Student: A proline sits in a strand of our target, Ribonuclease P protein component 1, among valines and polar loops. What suits such a site?

The target sequence is: MITPHNILRHELIGLKVEIVEAKNKAMIGIKGKVVDETRNTLVIEKEDGREVVIPKDIAVFLFQLKGCKVKVDGRLLIGRPEERLKKKIKILYPY

The starting minibinder is: GPDLEERNPAAINVFLNFLLQFPARELRAFRRGRPSPEQLRFVGPYAREVRAALRYFFGPSEEDEEEEQ

This is the structural model for those sequences.
């Protein structure tokens, strides 16, 4: 089960997400479902079916989990899940 | 991260807007050095910087595979 304490070590595909902070203001408010992930990017499918590529390290993401929401600085998501399993990670954004 | 963010703030904004404007499938051609005319007009003088940013964010394997360039 994905939780706020293990999200940085989990595969993100399938999660509902919203961009709440970003270096590009036009990206703020984009929301949808993660449909793909690379080392440095998330691919988010919006409600209209368009897929946009969002660099992880320029944004802060709000993930909807079961029973809670987790705000994650995208710099902490750099790497694929297997790489993140090796990291010592702390939660930087309470929510 | 790429030097783009540190040396060329205008180029990073053009890059991020480029990601919003063009669908993911069209980014691959740009990364491989085959931009469409519309993509070239959009990025203007920052085409090199945008391509470099794409190669950084999609990883070194794309650089190693420049088979279609």
């Amino acid at each position: 089960m994905i939780t706020p304490h293990n999200i940085l070590r989990h595969e993100l595909i399938g999660l509902k997400v919203e961009i709440v902070e970003a270096k590009n203001k036009a990206m703020i408010g984009i929301k949808g479902k993660v449909v793909d992930e690379t080392r440095n990017t998330l691919v988010i499918e919006k409600e209209d079916g368009r897929e946009v590529v969002i660099p992880k390290d320029i944004a802060v993401f709000l993930f909807q989990l079961k029973g809670c929401k987790v705000k994650v600085d995208g710099r902490l998501l750099i790497g694929r899940p297997e790489e993140r399993l090796k990291k010592k990670i702390k939660i930087l954004y309470p929510y | 991260g790429p030097d783009l963010e540190e040396r060329n703030p205008a180029a990073i904004n053009v890059f991020l807007n480029f990601l919003l404007q063009f669908p993911a499938r069209e980014l691959r051609a740009f990364r491989r050095g085959r931009p469409s005319p519309e993509q070239l007009r959009f990025v203007g003088p920052y085409a090199r910087e945008v391509r470099a940013a794409l190669r950084y964010f999609f990883g070194p394997s794309e650089e190693d595979e420049e088979e279609e360039q």

Tutor: We can compare each design with the best so far, the working design. All structures and outcomes here are computed, and none is confirmed by experiment.

Student: Will L19->W/F57->H, in binder helices 1 and 4, let it engage the target more strongly?

Tutor: The start has no reliable placement on the target, so the old contacts are unknown. No, it is predicted to engage less strongly. The variant can't be placed either, leaving the loss unexplained.

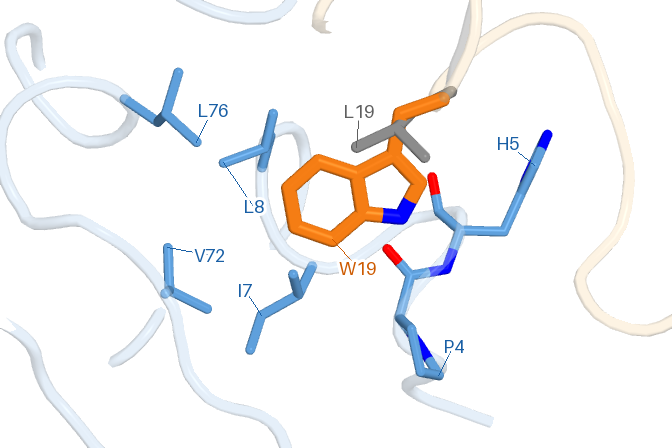
L19->W near target P4, H5, I7 and L8, with the old binder laid onto the new pose, the old side chain gray, the new orange and target residues blue. Each close-up shows one of several predicted models, with close polar atoms joined by dashes; some don't hold up in repeat predictions, and the text doesn't count them.

Student: Tell me whether N13->W, in helix 1, affects binding.

Tutor: It seems to: predicted binding weakens. With the pose still uncertain, I can't say why.

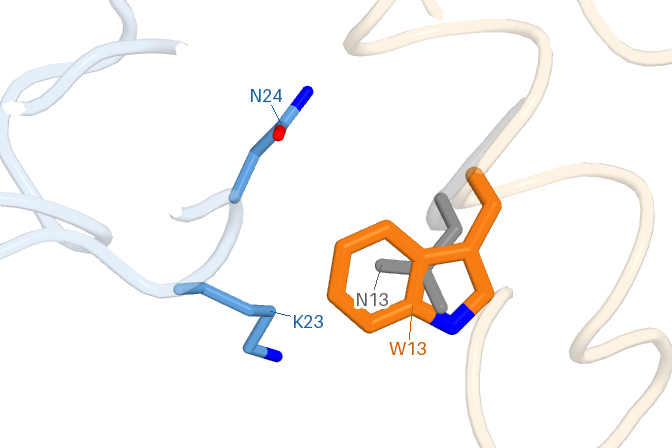
N13->W with target K23 and N24.

Student: Would F22->K/F58->V, in a loop and helix 4, be a stronger or weaker candidate?

Tutor: Weaker, the prediction suggests. Two aromatic rings go at once, and no dependable contacts show which matters.

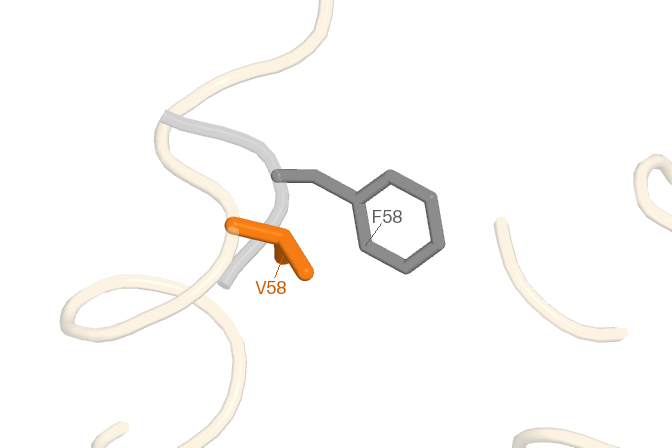
F58->V, with the old binder laid onto the new pose and no target residue close enough to draw.

Student: Rank Q21->S, in helix 1, against the working design.

Tutor: They look equivalent in the prediction. Shortening this polar side chain leaves the placement unresolved, and we keep the start.

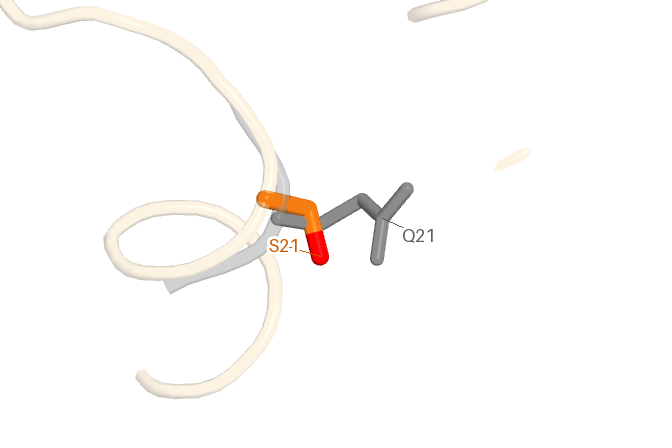
Q21->S, with no target residue close enough to draw.

Student: Will the loop substitution E5->I strengthen engagement?

Tutor: No, the binder is expected to engage about as strongly. Trading a charge for a hydrophobic branch doesn't settle the pose.

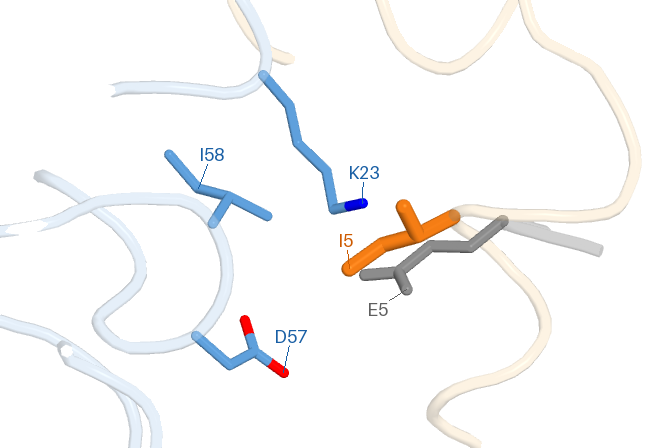
E5->I with target K23, D57 and I58.

Student: Does F57->Y/F58->L, in helix 4, affect binding?

Tutor: It seems to: predicted binding improves greatly, and this becomes the working design. A definite pose appears, with binder Y57 against target N40, T41, P55 and D57, and hydrogen bonded to that aspartate. Binder L58 only grazes target V53. Tyrosine plausibly suits a proline with polar neighbours, offering both a ring and a hydroxyl, but either substitution could drive the gain.

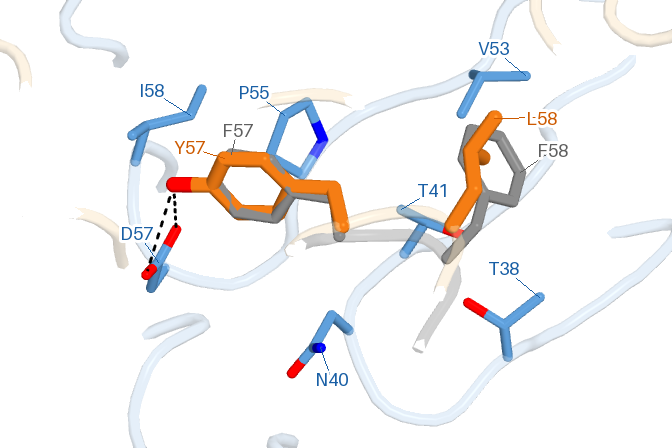
F57->Y/F58->L with target N40, T41, V53, P55 and D57.

Student: Would F15->N/Y57->N make a stronger or weaker candidate?

Tutor: F15, in helix 1, brushes target P55, while Y57 covers the patch around it. Much weaker, by prediction. The binder loses its defined placement, perhaps because small amides cannot replace the packing of two rings.

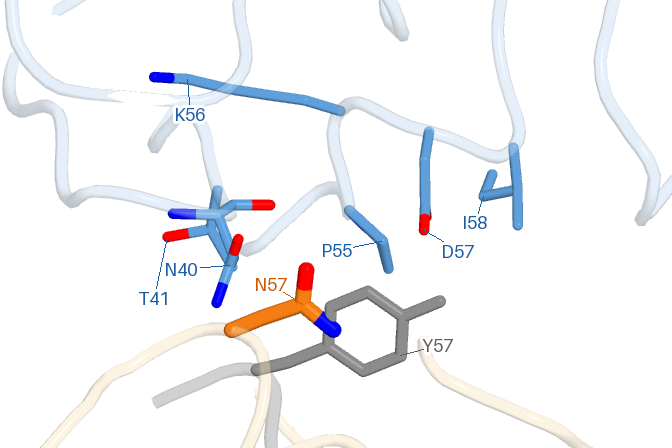
Y57->N laid onto the earlier pose, with target N40, T41, P55 and D57.

Student: Which binds more strongly, L19->I or the working design?

Tutor: L19 rests on target P55. The working design is predicted to bind more strongly. Isoleucine touches target M27 as well as P55, so lost contact doesn't explain it. Its branch near the backbone may suit the helix less well.

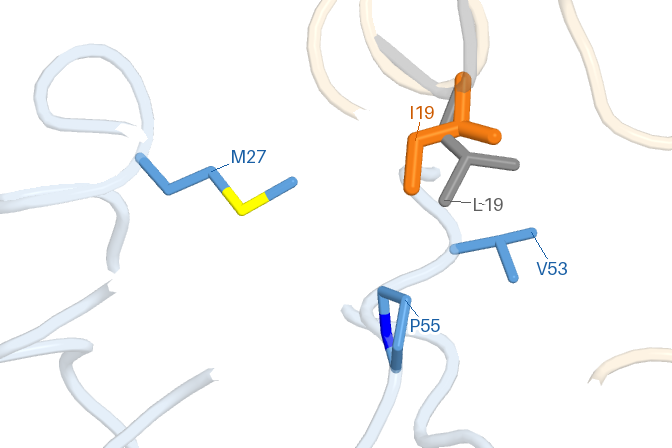
L19->I with target M27, V53 and P55.

Student: Will D3->E/E5->Y help the binder engage more strongly?

Tutor: Both are loop positions. D3 has no lasting target contact, and E5 forms a salt bridge with target K23. No, modelled binding is about the same. Neither new residue holds a contact, which suggests the bridge is dispensable. We keep the working design.

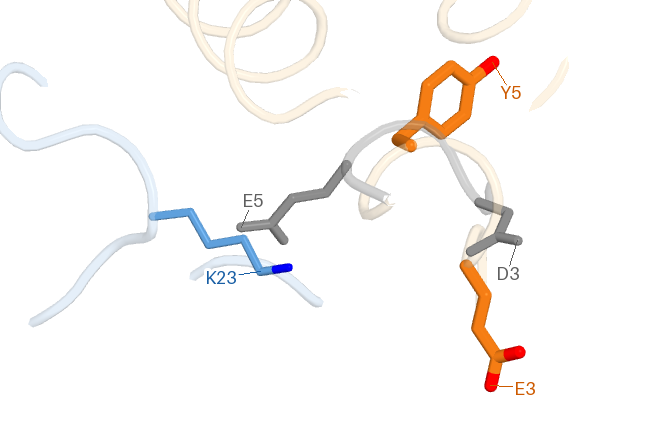
D3->E/E5->Y with target K23.

Student: Tell me whether F15->W/N17->E, in helix 1, changes binding.

Tutor: F15 lightly touches target P55, and N17 hydrogen bonds to target N24. It seems to: predicted binding weakens sharply. No reliable pose remains. The larger ring may crowd the proline, or glutamate may spoil the hydrogen bond.

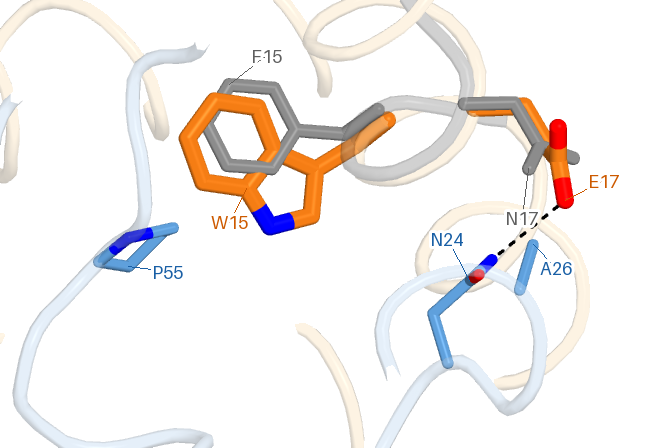
F15->W/N17->E with target N24, A26 and P55.

Student: Is N17->D/Y56->R a stronger or weaker candidate?

Tutor: N17 has that bond to target N24, while Y56, in helix 4, lies against target N40 and shares a backbone hydrogen bond with it. Far weaker, the prediction says. The placement becomes uncertain. Both substitutions put charge where neutral residues met target asparagines, a possible cause, though their effects can't be separated.

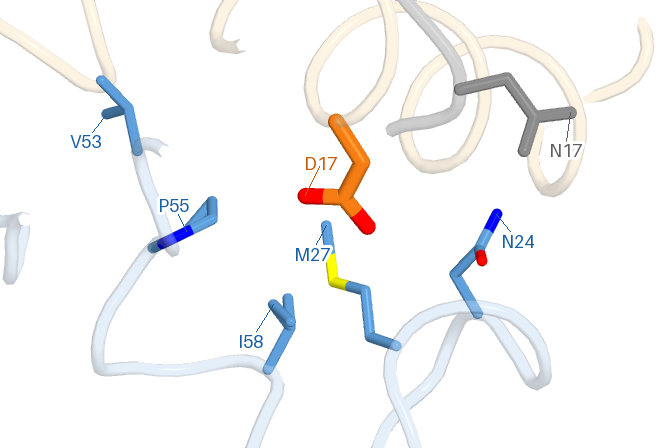
N17->D laid onto the earlier pose, with target N24, M27 and P55.

Student: Rank L27->V, in helix 2, against the working design.

Tutor: L27 leans on target V53. The variant appears stronger in the prediction and becomes the working design. V27 itself has no steady target contact, but binder A24 now nestles against target E51 with a backbone-to-backbone hydrogen bond, and binder R28 forms a salt bridge with target D36. The smaller side chain may let helix 2 settle against the target's strand.

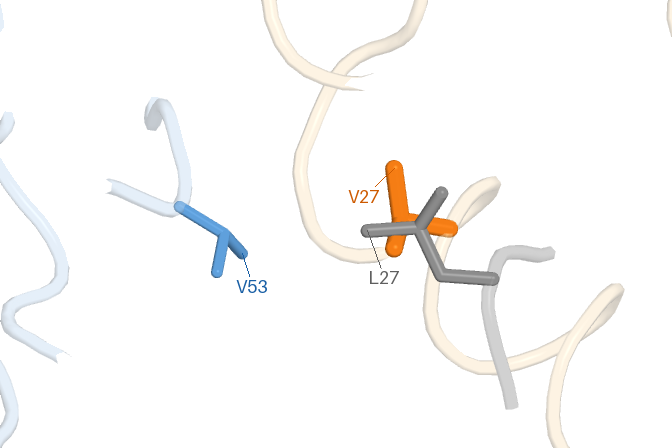
L27->V with target V53.

Student: Will Y57->H let the binder engage more strongly?

Tutor: Y57 contacts target N40, T41, P55 and D57, with a hydrogen bond to D57 and, here, a backbone one to target T38. No, less strongly, as modelled. Histidine keeps only P55, so its smaller, more polar ring probably fills the patch poorly.

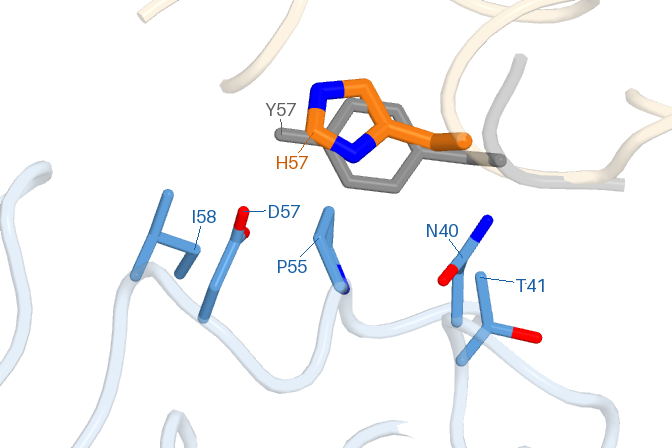
Y57->H with target N40, T41, P55 and D57.

Student: Does I12->F/R28->Y, in helices 1 and 2, affect binding?

Tutor: I12 just reaches target K23, and R28 pairs with target D36. It seems to: computed binding improves, and both substitutions carry forward. Binder F12 now meets target I58, and binder Y28 covers target V53. Burying these hydrophobic side chains may outweigh the lost salt bridge, although neither ring can take the credit alone.

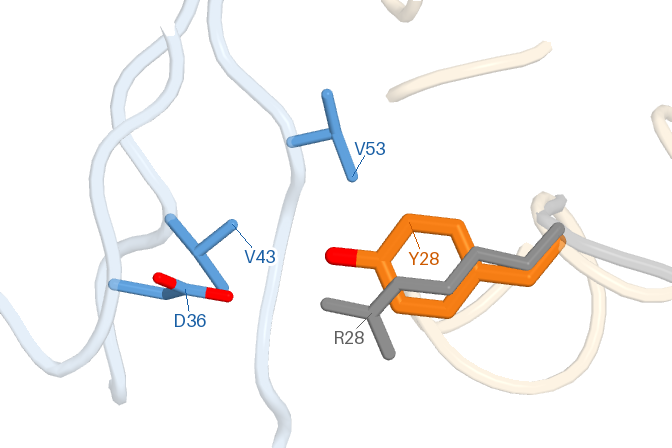
R28->Y with target D36, V43 and V53.

Student: Would F12->Y/F15->R be stronger or weaker?

Tutor: F12 sits on target I58, and F15 now rests against target P55. Far weaker, according to the prediction. There is no longer a trustworthy pose. A hydroxyl and a charge would plausibly be costly to bury on these nonpolar surfaces, but their shares are unknown.

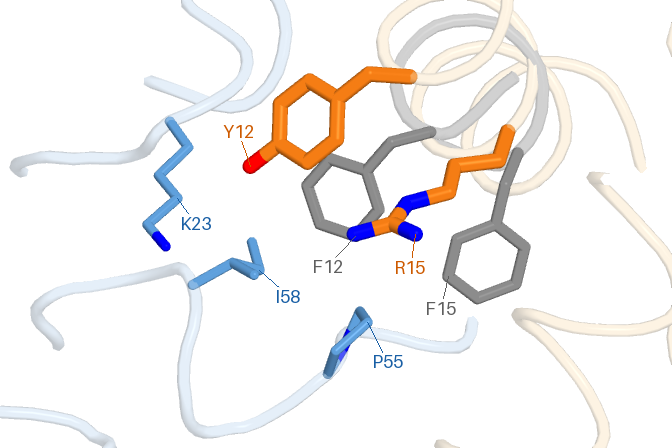
F12->Y/F15->R with target K23, P55 and I58.

Student: How does L20->K/Y57->L rank against the working design?

Tutor: L20, in helix 1, lies over target A26 and M27, and Y57 occupies its patch around target P55. They look equivalent in predicted binding, so the working design stays. Lysine keeps both contacts, presumably through its hydrocarbon stem. Leucine loses target D57 but still covers N40, T41 and P55, with a backbone hydrogen bond to N40. Elsewhere, binder F12 gains target K23, L19 loses target V53, and Y56 loses its bond to target N40. Packing at binder position 57 may matter more than bonding to the aspartate.

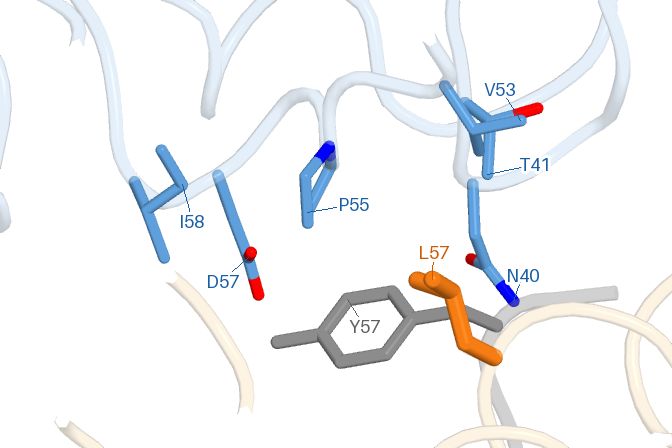
Y57->L with target N40, T41, P55 and D57.

Student: Will L19->A give stronger engagement?

Tutor: L19 spans target V53 and P55. No, weaker engagement is predicted. Alanine only skims target V52 and V53, and is probably too short to cover this hydrophobic strand.

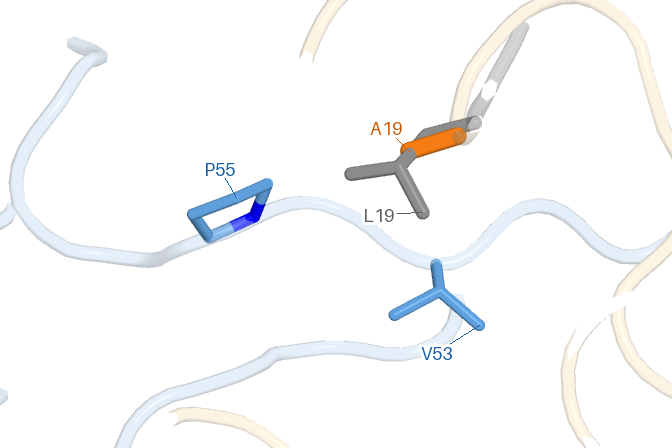
L19->A with target V53 and P55.

Student: Tell me whether L16->K/Y56->H affects binding.

Tutor: L16, in helix 1, fits against target K23, N24 and M27, and Y56 has its backbone bond to target N40. It seems to: predicted binding weakens greatly. Histidine retains that bond. Lysine touches target N24, M27 and I58, but neither it nor binder E5 now lies against target K23. Repulsion between the lysines is plausible, though the histidine may contribute too.

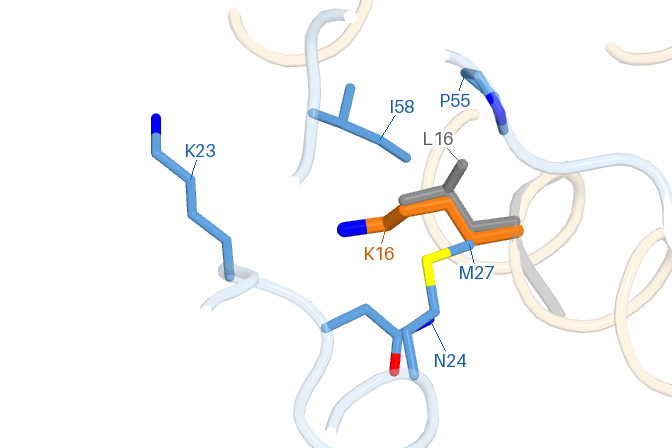
L16->K with target K23, N24, M27 and I58.

Student: Would F12->Q/L20->W be a stronger or weaker candidate?

Tutor: F12 covers target I58, and L20 covers target A26 and M27. Much weaker, it seems from the prediction. Glutamine hardly reaches I58, tryptophan keeps A26 but trades M27 for target I30, and binder L19 loses target V53. Lost hydrophobic cover and excess bulk could each play a part.

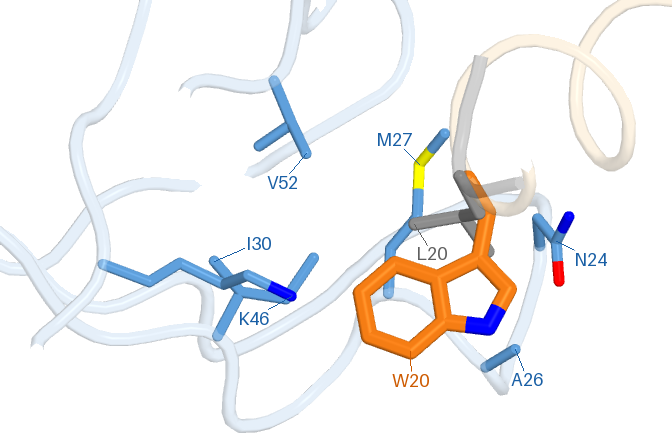
L20->W with target A26, M27 and I30.

Student: Which design is best overall?

Tutor: The one carrying I12->F/L27->V/R28->Y/F57->Y/F58->L. It ranks far above the start in predicted binding, and its interface is modelled with confidence.

Its sequence is: GPDLEERNPAAFNVFLNFLLQFPAREVYAFRRGRPSPEQLRFVGPYAREVRAALRYYLGPSEEDEEEEQ

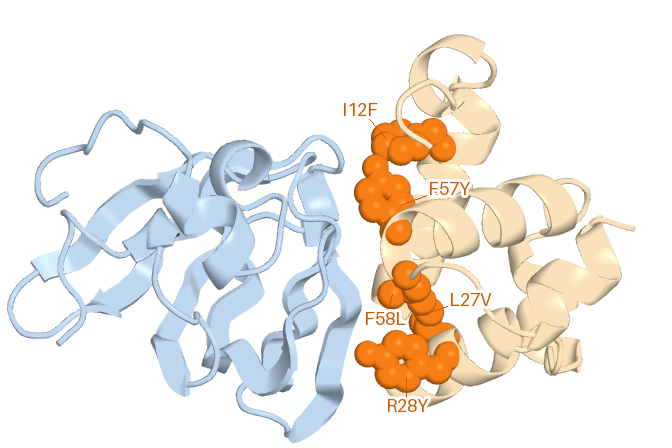
The whole final complex, with the target pale blue, the binder pale orange and side chains that differ from the start as orange spheres.

Student: So what does this target want from a binder?

Tutor: The predictions favor a hydrophobic face on helix 1: F12 on target I58, F15 on target P55, L19 across target V53 and P55, and L16 and L20 around target M27. Leucine at 19 does better than isoleucine or alanine. In helix 4, they favor a residue at 57 that covers target N40, T41 and P55. Tyrosine does so alongside L58, leucine appears comparable when paired with K20, and histidine falls short.

In helix 2, they favor valine over leucine at 27, with A24 bonding to the backbone of target E51 and an aromatic Y28 on target V53. Binder N17 and Y56 add hydrogen bonds to target N24 and N40, while the salt bridges look expendable.

Designs with more polar residues at binder positions 12 or 15, charge at 16, 17 or 56, or tryptophan at 15 or 20 are all predicted to bind far more weakly. Those warnings come from paired substitutions, so each is less certain for its position alone.